Fitting an antibody to an acidic face of a Nocardia EndoU protein

This site posed a problem of mixed chemistry: a helix crowded with carboxylates lay beside a small hydrophobic patch and loops with exposed backbone. A binder had to compensate for the charges it buried while also fitting the nonpolar surface. The target was a bacterial EndoU nuclease domain-containing protein from Nocardia, possibly just one domain of it, and the binder was an antibody Fv. All structures and changes in binding described here came from computation, not experiment.

Target sequence: MTQGSEDYILGKHIKDAANYDASKGTWPDGTTGEDLDDLAEAAENSPARGPNKDGNFEREIDAGKTIGSVPEQLGGHVTTRYKVVTDRFGGVITMYPIP

Starting design: VH: EVQLVESGGGLVQPGGSLRLSCAASGFTDGVYVTHWVRQAPGKGLEWVARIMDVPDVTRYADSVKGRFTISADTSKNTAYLQMNSLRAEDTAVYYCSRWELLVKSYRIVWGQGTLVTVSS VL: DIQMTQSPSSLSASVGDRVTITCRASQDIYKYLAWYQQKPGKAPKLLIYSASTLQSGVPSRFSGSRSGTDFTLTISSLQPEDFATYYCQQYNYSPYTFGQGTKVEIK

Structure prediction before any mutation:
């Protein structure tokens, strides 16, 4: 995963980040870029769905342990599941916890 | 809460092997990363290796790549450092540290260390 | 690799003094910097993580700050129990390098 993708993901999906997106799931505040690399690597073993409306591919994976929280509008509870979104070349665009 | 106890240190000759253990006592309900960090006598701290418990992804310092293997057994709540082809420069106190990826609790826990001495 | 340049390597100060220790990262590490205190024969004790977040149970005289790749640990009023060596560590990308340490001696 590129540094630019990691910066984007951390900026959108860490609660105290400047560009935090409350409509999506949230990584724990201490999550690092290398933690995201490891989680993205694990998702390669899950089948991709797509392409979606944006021409991208989505993988959903259950880590089997708590890895983040769902959006506040869904109650903000912890979850074990996350999504990785890639382009058609396999480059990671974004990733976040899901219900 | 989680407490960490290292074991398996001792005196070993150069070229020998040891396996260190990092046993956690207490419940951890989130994904965590276990690190090994070492400190040679009179020296500073040096990171050695890490493993994310799920997924089982490992990272190593260049000084130990190919000689050390970090692993985890989640059923025993224990991480390991298999050290092969040991050298005098590997002499150190080895600490384990657990870094928990919990939404409401950012816990970083250290063990008290185990001494490894590599000497003829 | 990310190098952490810690300064000073040692200092002497009196009880009640304000002490400042700095670390500079060789590249951007965001806020992923920890400060540790270590006393002889003991494991490192975490003081601060995420650059400025005080670990539970750590006295409020300790604080951390970040300006770009420059990080500072401040002890606002040095106490006799603060005699120790202090380390910074970046934990954004492996290898998770430490600064070389700062030995704080009480006059």
């Amino acid at each position: 995963m590129t540094q630019g993708s990691e910066d984007y993901i951390l900026g959108k999906h860490i609660k105290d980040a400047a560009n935090y997106d409350a409509s999506k799931g949230t990584w724990p505040d201490g999550t690092t870029g290398e933690d995201l690399d490891d989680l993205a690597e694990a998702a390669e073993n899950s089948p991709a769905r797509g392409p979606n409306k944006d021409g991208n591919f989505e993988r959903e994976i259950d880590a089997g342990k708590t890895i983040g929280s769902v959006p506040e509008q869904l109650g903000g509870h912890v979850t074990t599941r996350y999504k990785v979104v890639t382009d058609r070349f396999g480059g990671v665009i974004t990733m976040y916890p899901i219900p | 809460e989680v407490q960490l106890v290292e074991s398996g240190g001792g005196l070993v000759q150069p070229g020998g092997s040891l396996r260190l253990s990092c046993a956690a006592s207490g419940f951890t309900d989130g994904v965590y990363v276990t690190h090994w960090v070492r400190q040679a006598p009179g020296k500073g701290l040096e990171w050695v290796a890490r493993i994310m418990d799920v997924p089982d992804v490992t990272r190593y310092a260049d000084s130990v790549k190919g000689r050390f293997t970090i692993s985890a057994d989640t059923s025993k709540n224990t991480a390991y450092l298999q050290m092969n082809s040991l050298r005098a420069e590997d002499t150190a106190v080895y600490y384990c540290s657990r870094w928990e990826l919990l939404v409401k609790s950012y816990r970083i826990v250290w063990g008290q260390g185990t001494l490894v001495t590599v000497s003829s | 690799d990310i190098q952490m340049t810690q300064s000073p390597s040692s200092l002497s100060a009196s009880v009640g003094d304000r002490v400042t220790i700095t670390c500079r990262a060789s590249q951007d590490i965001y806020k992923y910097l920890a400060w540790y205190q270590q006393k002889p024969g003991k494991a490192p004790k975490l003081l601060i993580y995420s650059a400025s977040t005080l670990q539970s149970g750590v006295p409020s005289r300790f604080s951390g700050s970040r300006s770009g790749t420059d990080f500072t640990l401040t002890i606002s009023s040095l106490q006799p129990e603060d005699f120790a060596t202090y380390y910074c560590q970046q934990y954004n990308y492996s290898p998770y390098t430490f600064g070389q340490g700062t030995k704080v001696e009480i006059k």

Numbering runs sequentially along each chain. H: and L: mark the antibody's heavy and light chains, and residues without a prefix belong to the target. Each mutant was built on, and compared with, the best design so far.

The first mutant combined H:L101F with L:S50A. H:Leu101, in CDR-H3, lay against Pro28 and Asp35, while L:Ser50 had no consistent partner. The pair was predicted to be neutral and was not kept. The phenylalanine met the same residues and the alanine none, suggesting that a larger hydrophobe fitted without adding anything.

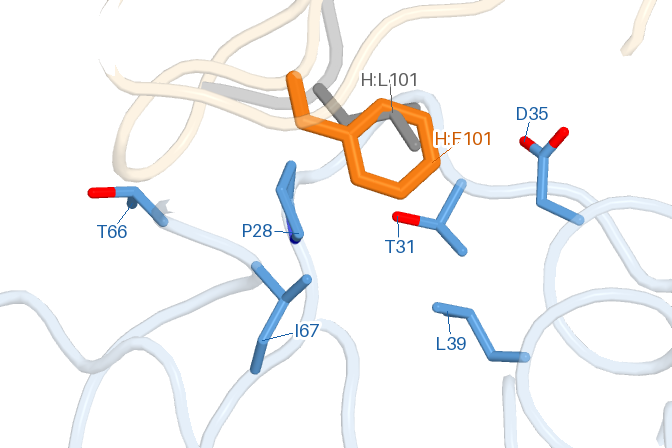
H:L101F near Pro28, Asp35 and Leu39, with the old side chain gray, the new one orange and target residues blue. The close-ups each come from a single predicted structure, whose polar contacts are dashed; the text follows the consensus of the predictions, so the two can differ.

Next came H:V57H and H:L101N, replacing a CDR-H2 valine that rested on Asp38 and the leucine beside Pro28 and Asp35. The modelled interaction got weaker, and the antibody could not be placed reliably. Both substitutions made nonpolar contacts more polar, and either could have been responsible.

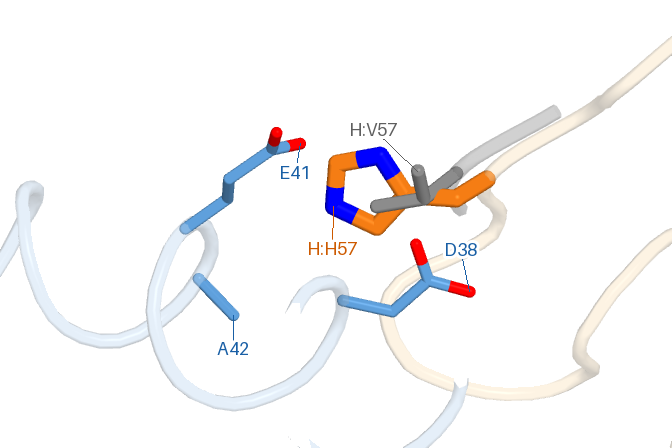
H:V57H beside Asp38, Glu41 and Ala42.

H:D53Y and L:Y96L changed a CDR-H2 aspartate salt-bridged to Lys65 and a CDR-L3 tyrosine hydrogen-bonded to Glu34. This was a far poorer predicted binder, with no dependable binding geometry. Tyrosine cannot supply the negative charge, nor leucine the hydroxyl, so polar anchors were probably lost on both sides of the site.

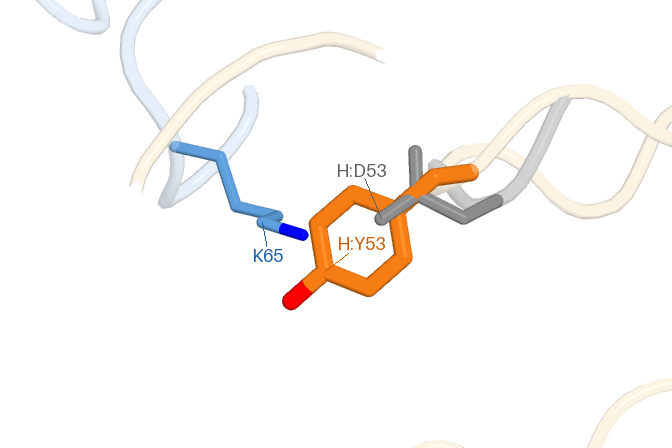
H:D53Y near Lys65, with the mutant superimposed on the earlier design's pose.

H:V31W was paired with H:R59Y. H:Val31, in CDR-H1, sat against Lys65 and Ile67 and made a backbone hydrogen bond with Thr66; H:Arg59, in CDR-H2, formed salt bridges with Glu34 and Asp38. The pair was expected to reduce affinity greatly, and the pose was uncertain. Crowding by tryptophan and loss of the arginine's charge were both plausible causes.

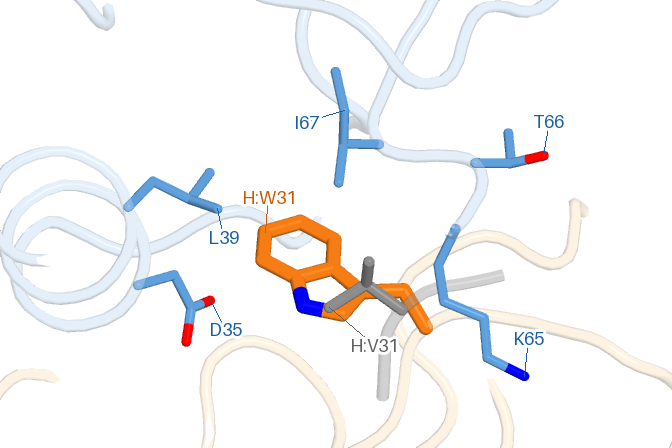
H:V31W among Leu39, Lys65, Thr66 and Ile67.

H:R59W then altered that arginine, the partner of Glu34 and Asp38, on its own. It was predicted to be strongly deleterious, again leaving no trustworthy complex. Tryptophan and tyrosine both lack a positive charge, so the acidic helix most likely needed a cation here, and losing it might alone explain the previous result.

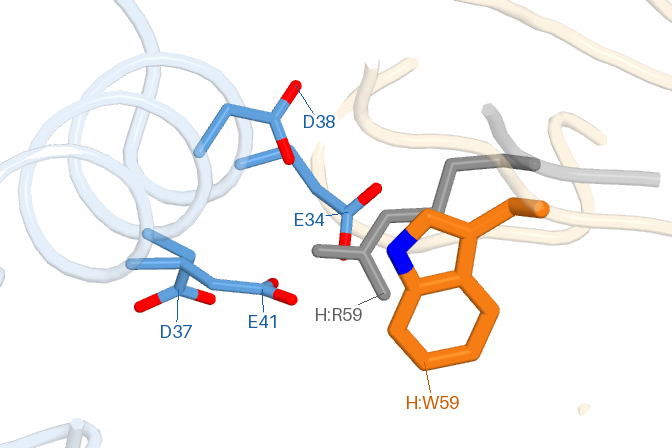
H:R59W facing Glu34, Asp37, Asp38 and Glu41.

H:Y106H and L:Y93H replaced a CDR-H3 tyrosine touching Gly30 and a CDR-L3 tyrosine that hydrogen-bonded to Gln3 and Glu6 and leaned on Glu34. Predicted binding was essentially unchanged, so neither was retained. L:His93 hydrogen-bonded to Glu6 and Glu34 and touched Gly33, whereas H:His106 found no lasting contact and H:Asp29 lost its backbone bond to Thr66. Gains and losses may have cancelled.

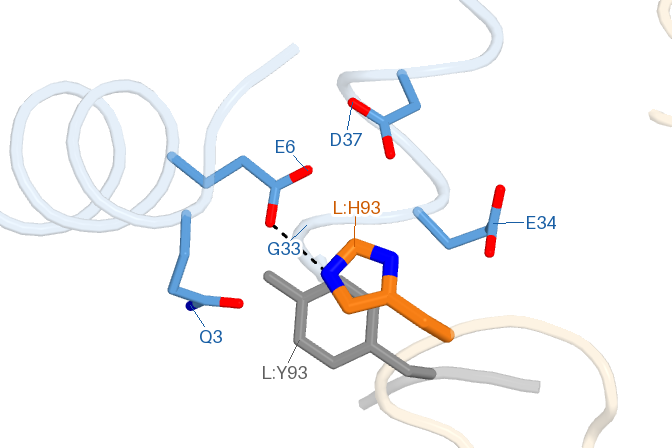
L:Y93H near Gln3, Glu6, Gly33 and Glu34.

H:V31I added a methylene group to the valine beside Lys65, Thr66 and Ile67. It was expected to enhance affinity, and this mutant became the best design so far. Isoleucine kept the same contacts, including the backbone bond to Thr66, although H:Asp29 lost its own. A slightly larger branched side chain probably filled the space against Ile67 and the aliphatic stem of Lys65 more completely.

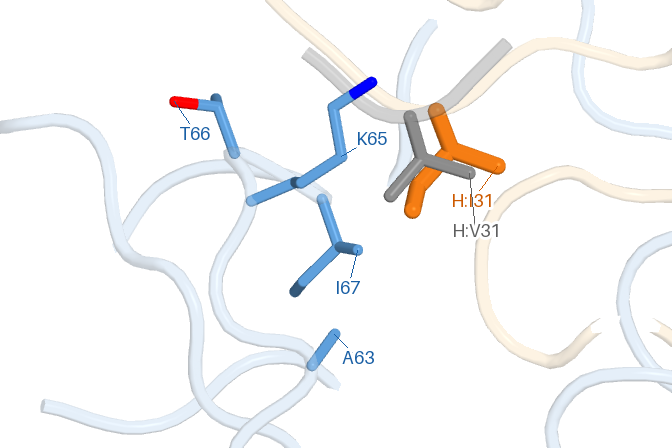
H:V31I beside Ala63, Lys65, Thr66 and Ile67.

H:M52L came with L:S94G. The CDR-H2 methionine lay across Asp35, Asp38 and Leu39, and the CDR-L3 serine hydrogen-bonded to Glu34 through both backbone and side chain. The modelled interaction became much weaker, with no well-defined pose. Branched leucine may have fitted the helix less well than flexible methionine, and glycine removed a hydroxyl, but the effects could not be separated.

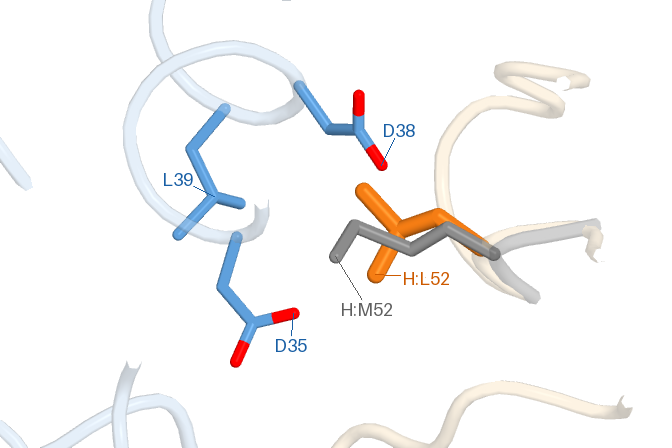
H:M52L against Asp35, Asp38 and Leu39.

H:R50I replaced the CDR-H2 arginine that bridged Asp35 and Asp38. This single substitution gave a much poorer predicted binder whose placement was unreliable. Isoleucine would leave those carboxylates covered but uncompensated, a likely reason why this position also needed its charge.

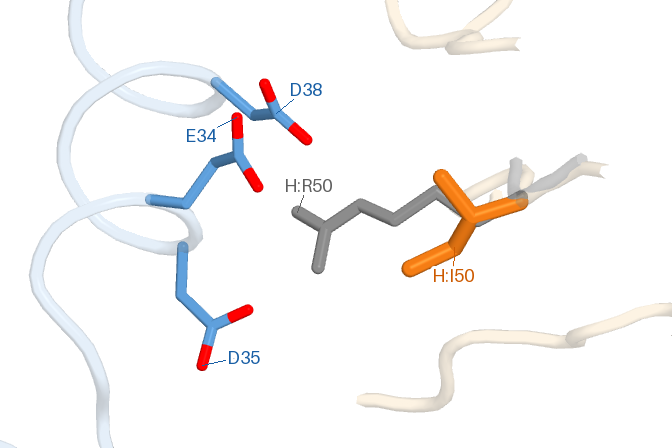
H:R50I near Glu34, Asp35 and Asp38, with the mutant overlaid on the earlier design's pose.

H:I31Q and H:L101F changed the isoleucine against Lys65 and Ile67 and the leucine, which now touched only Asp35. Together they were predicted to be deleterious. Glutamine retained Thr66 and Ile67 but not Lys65, while phenylalanine reached Pro28 and Asp35. H:Gly30 also lost its bond to Lys65, and H:Val57 a contact with Glu41. Since H:L101F had appeared harmless earlier, the polar glutamine was the likelier cause.

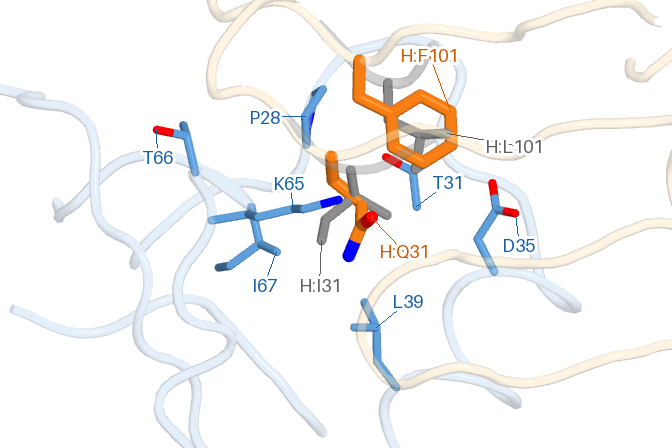
H:I31Q and H:L101F with Pro28, Asp35, Lys65, Thr66 and Ile67.

H:D29Y and L:Y32H involved a CDR-H1 aspartate that only grazed Thr66 and a CDR-L1 tyrosine that contacted Leu10, Thr31 and Thr32 and hydrogen-bonded to the Thr31 backbone. Affinity was expected to fall sharply, and no convincing pose emerged. The shorter histidine perhaps could not reproduce the tyrosine's reach, though the substitution in CDR-H1 may also have contributed.

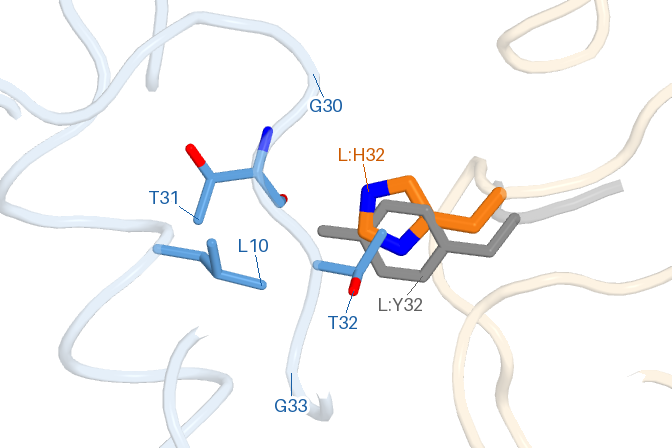
L:Y32H near Leu10, Thr31 and Thr32.

H:V33L and H:Y106L replaced a CDR-H1 valine at the fringe of Asp35 and the tyrosine on Gly30. This was a better predicted binder, and both substitutions were carried forward. Neither leucine made much contact, but H:Val103 gained a backbone hydrogen bond with the target's Asp29 while leaving Val78. H:Val57 lost Glu41, and H:Leu101 lost Asp35. CDR-H3 may have settled differently, although the contacts did not clearly explain the gain.

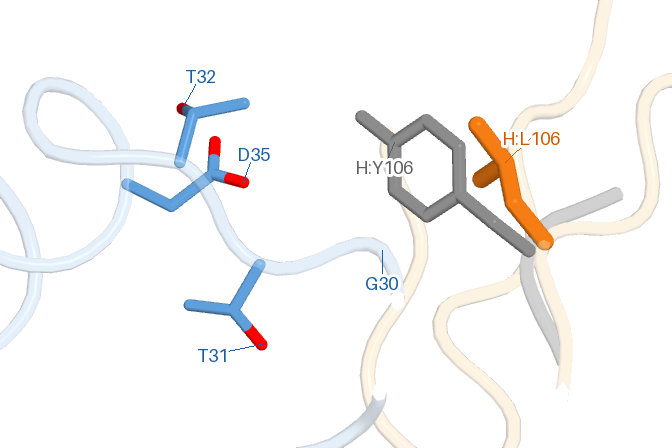
H:Y106L near Gly30, Thr31, Thr32 and Asp35.

H:D53E lengthened the aspartate paired with Lys65, and H:S105G trimmed a CDR-H3 serine that brushed the target's Asp29 and Gly30. The modelled interaction weakened. Glutamate held no stable contact and the glycine remained peripheral; H:Tyr32 moved against Lys65, and H:Gly30 lost its bond to that lysine. The salt bridge seemed to depend on length as well as charge, though added flexibility from glycine could also have mattered.

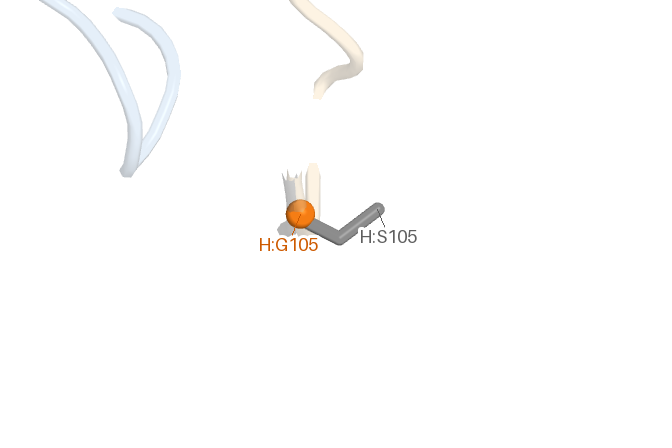
H:S105G, with no target residue close enough to be drawn.

H:P55G removed a CDR-H2 proline resting on Asp38, Leu39 and Ala42, and L:N92D charged a CDR-L3 asparagine at the edge of Glu34. The combination was predicted to be beneficial and became the best design so far. Glycine only skimmed Ala42 and the aspartate stayed marginal, but H:Val54 reached Leu39 and H:Val57 regained Glu41. Hydrogen bonds from H:Asp29 to Thr66 and H:Gly30 to Lys65 were lost. A freer CDR-H2 may have sat closer to the helix, but neither substitution was tested alone.

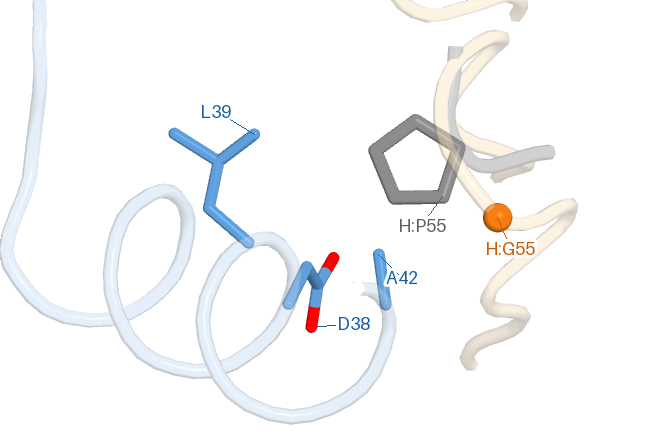
H:P55G beside Asp38, Leu39 and Ala42.

H:D29T and H:L101H changed the aspartate, now backbone-bonded to Thr66, and the leucine, once more against Pro28 and Asp35. The pair was predicted to be severely deleterious, and the binding mode was unresolved. Histidine, like asparagine before it, may have been too polar where leucine and phenylalanine fitted. However, the other mutant at H:Asp29 had also fared badly, so the cause remained ambiguous.

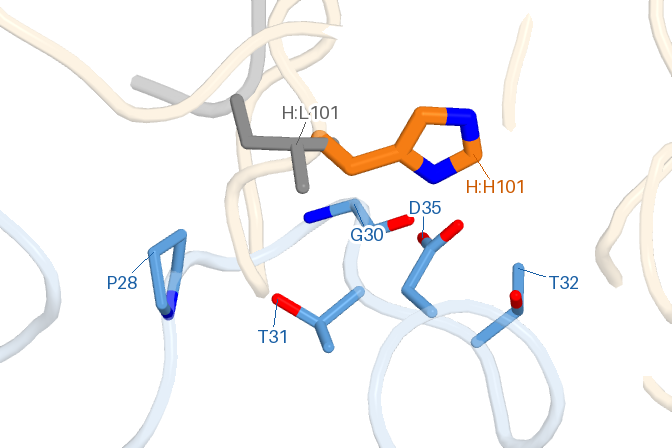
H:L101H near Pro28, Thr31 and Asp35, with the mutant placed on the earlier design's pose.

H:V54I enlarged a CDR-H2 valine touching Leu39 and Ala63, and L:Y93K replaced the tyrosine, which by then contacted only Glu34. The modelled interaction grew stronger, and both were kept. Isoleucine extended its contacts to Lys65, while the new lysine formed a salt bridge with Glu6, hydrogen-bonded to Gln3 and still lay along Glu34. H:Gly30 recovered its bond to Lys65, though L:Ser94 lost its side-chain bond to Glu34. Fuller packing and better charge complementarity could each have helped.

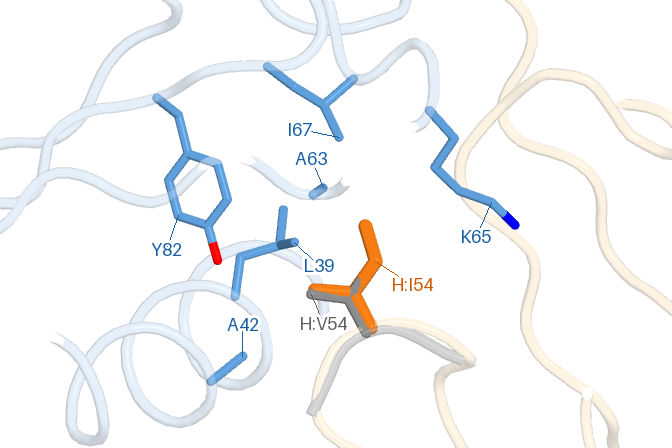
H:V54I among Leu39, Ala42, Ala63, Lys65, Ile67 and Tyr82.

L:K31N altered a CDR-L1 lysine that had initially paired with the target's Asp29 but no longer had a regular partner. It was predicted to be neutral and was not adopted. Asparagine made no persistent contact either, consistent with a position now outside the interface.

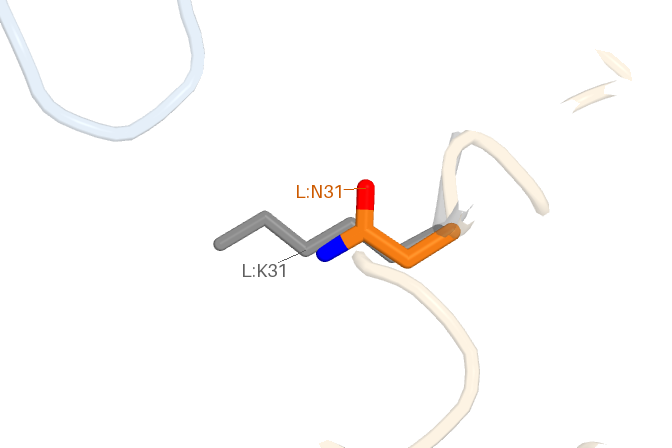
L:K31N, with no target residue near enough to be shown.

The best design overall carried H:V31I, H:V33L, H:V54I, H:P55G, H:Y106L, L:N92D and L:Y93K. It was a far better predicted binder than the starting design, with a confidently modelled interface.

Final design: VH: EVQLVESGGGLVQPGGSLRLSCAASGFTDGIYLTHWVRQAPGKGLEWVARIMDIGDVTRYADSVKGRFTISADTSKNTAYLQMNSLRAEDTAVYYCSRWELLVKSLRIVWGQGTLVTVSS VL: DIQMTQSPSSLSASVGDRVTITCRASQDIYKYLAWYQQKPGKAPKLLIYSASTLQSGVPSRFSGSRSGTDFTLTISSLQPEDFATYYCQQYDKSPYTFGQGTKVEIK

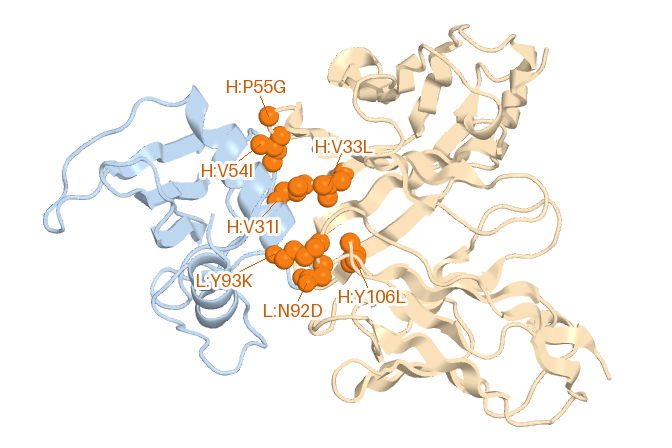
The final complex, with the target pale blue, the binder pale orange and side chains that differ from the start as orange spheres.

Above all, the predictions favored positive charge against the acidic helix: H:Arg50 at Asp35 and Asp38, and H:Arg59 at Glu34, Asp37 and Asp38. Beside the hydrophobic patch they favored medium-sized aliphatic side chains, most clearly H:Ile31 against Leu39 and Ile67. Less certainly, because the evidence came from paired substitutions, they favored H:Ile54 and H:Met52 around Leu39, a hydrophobe such as H:Leu101 at Pro28, the short H:Asp53 at Lys65, L:Lys93 at Glu6, and a flexible H:Gly55. Hydrogen bonds from L:Tyr32 to Thr31, from L:Ser94 and L:Tyr96 to Glu34, and from CDR-H1 to Lys65 and Thr66 completed the interface. The changes to avoid were uncharged replacements for either arginine and, probably, polar groups at the nonpolar contacts or loss of the light chain's hydrogen-bonding side chains.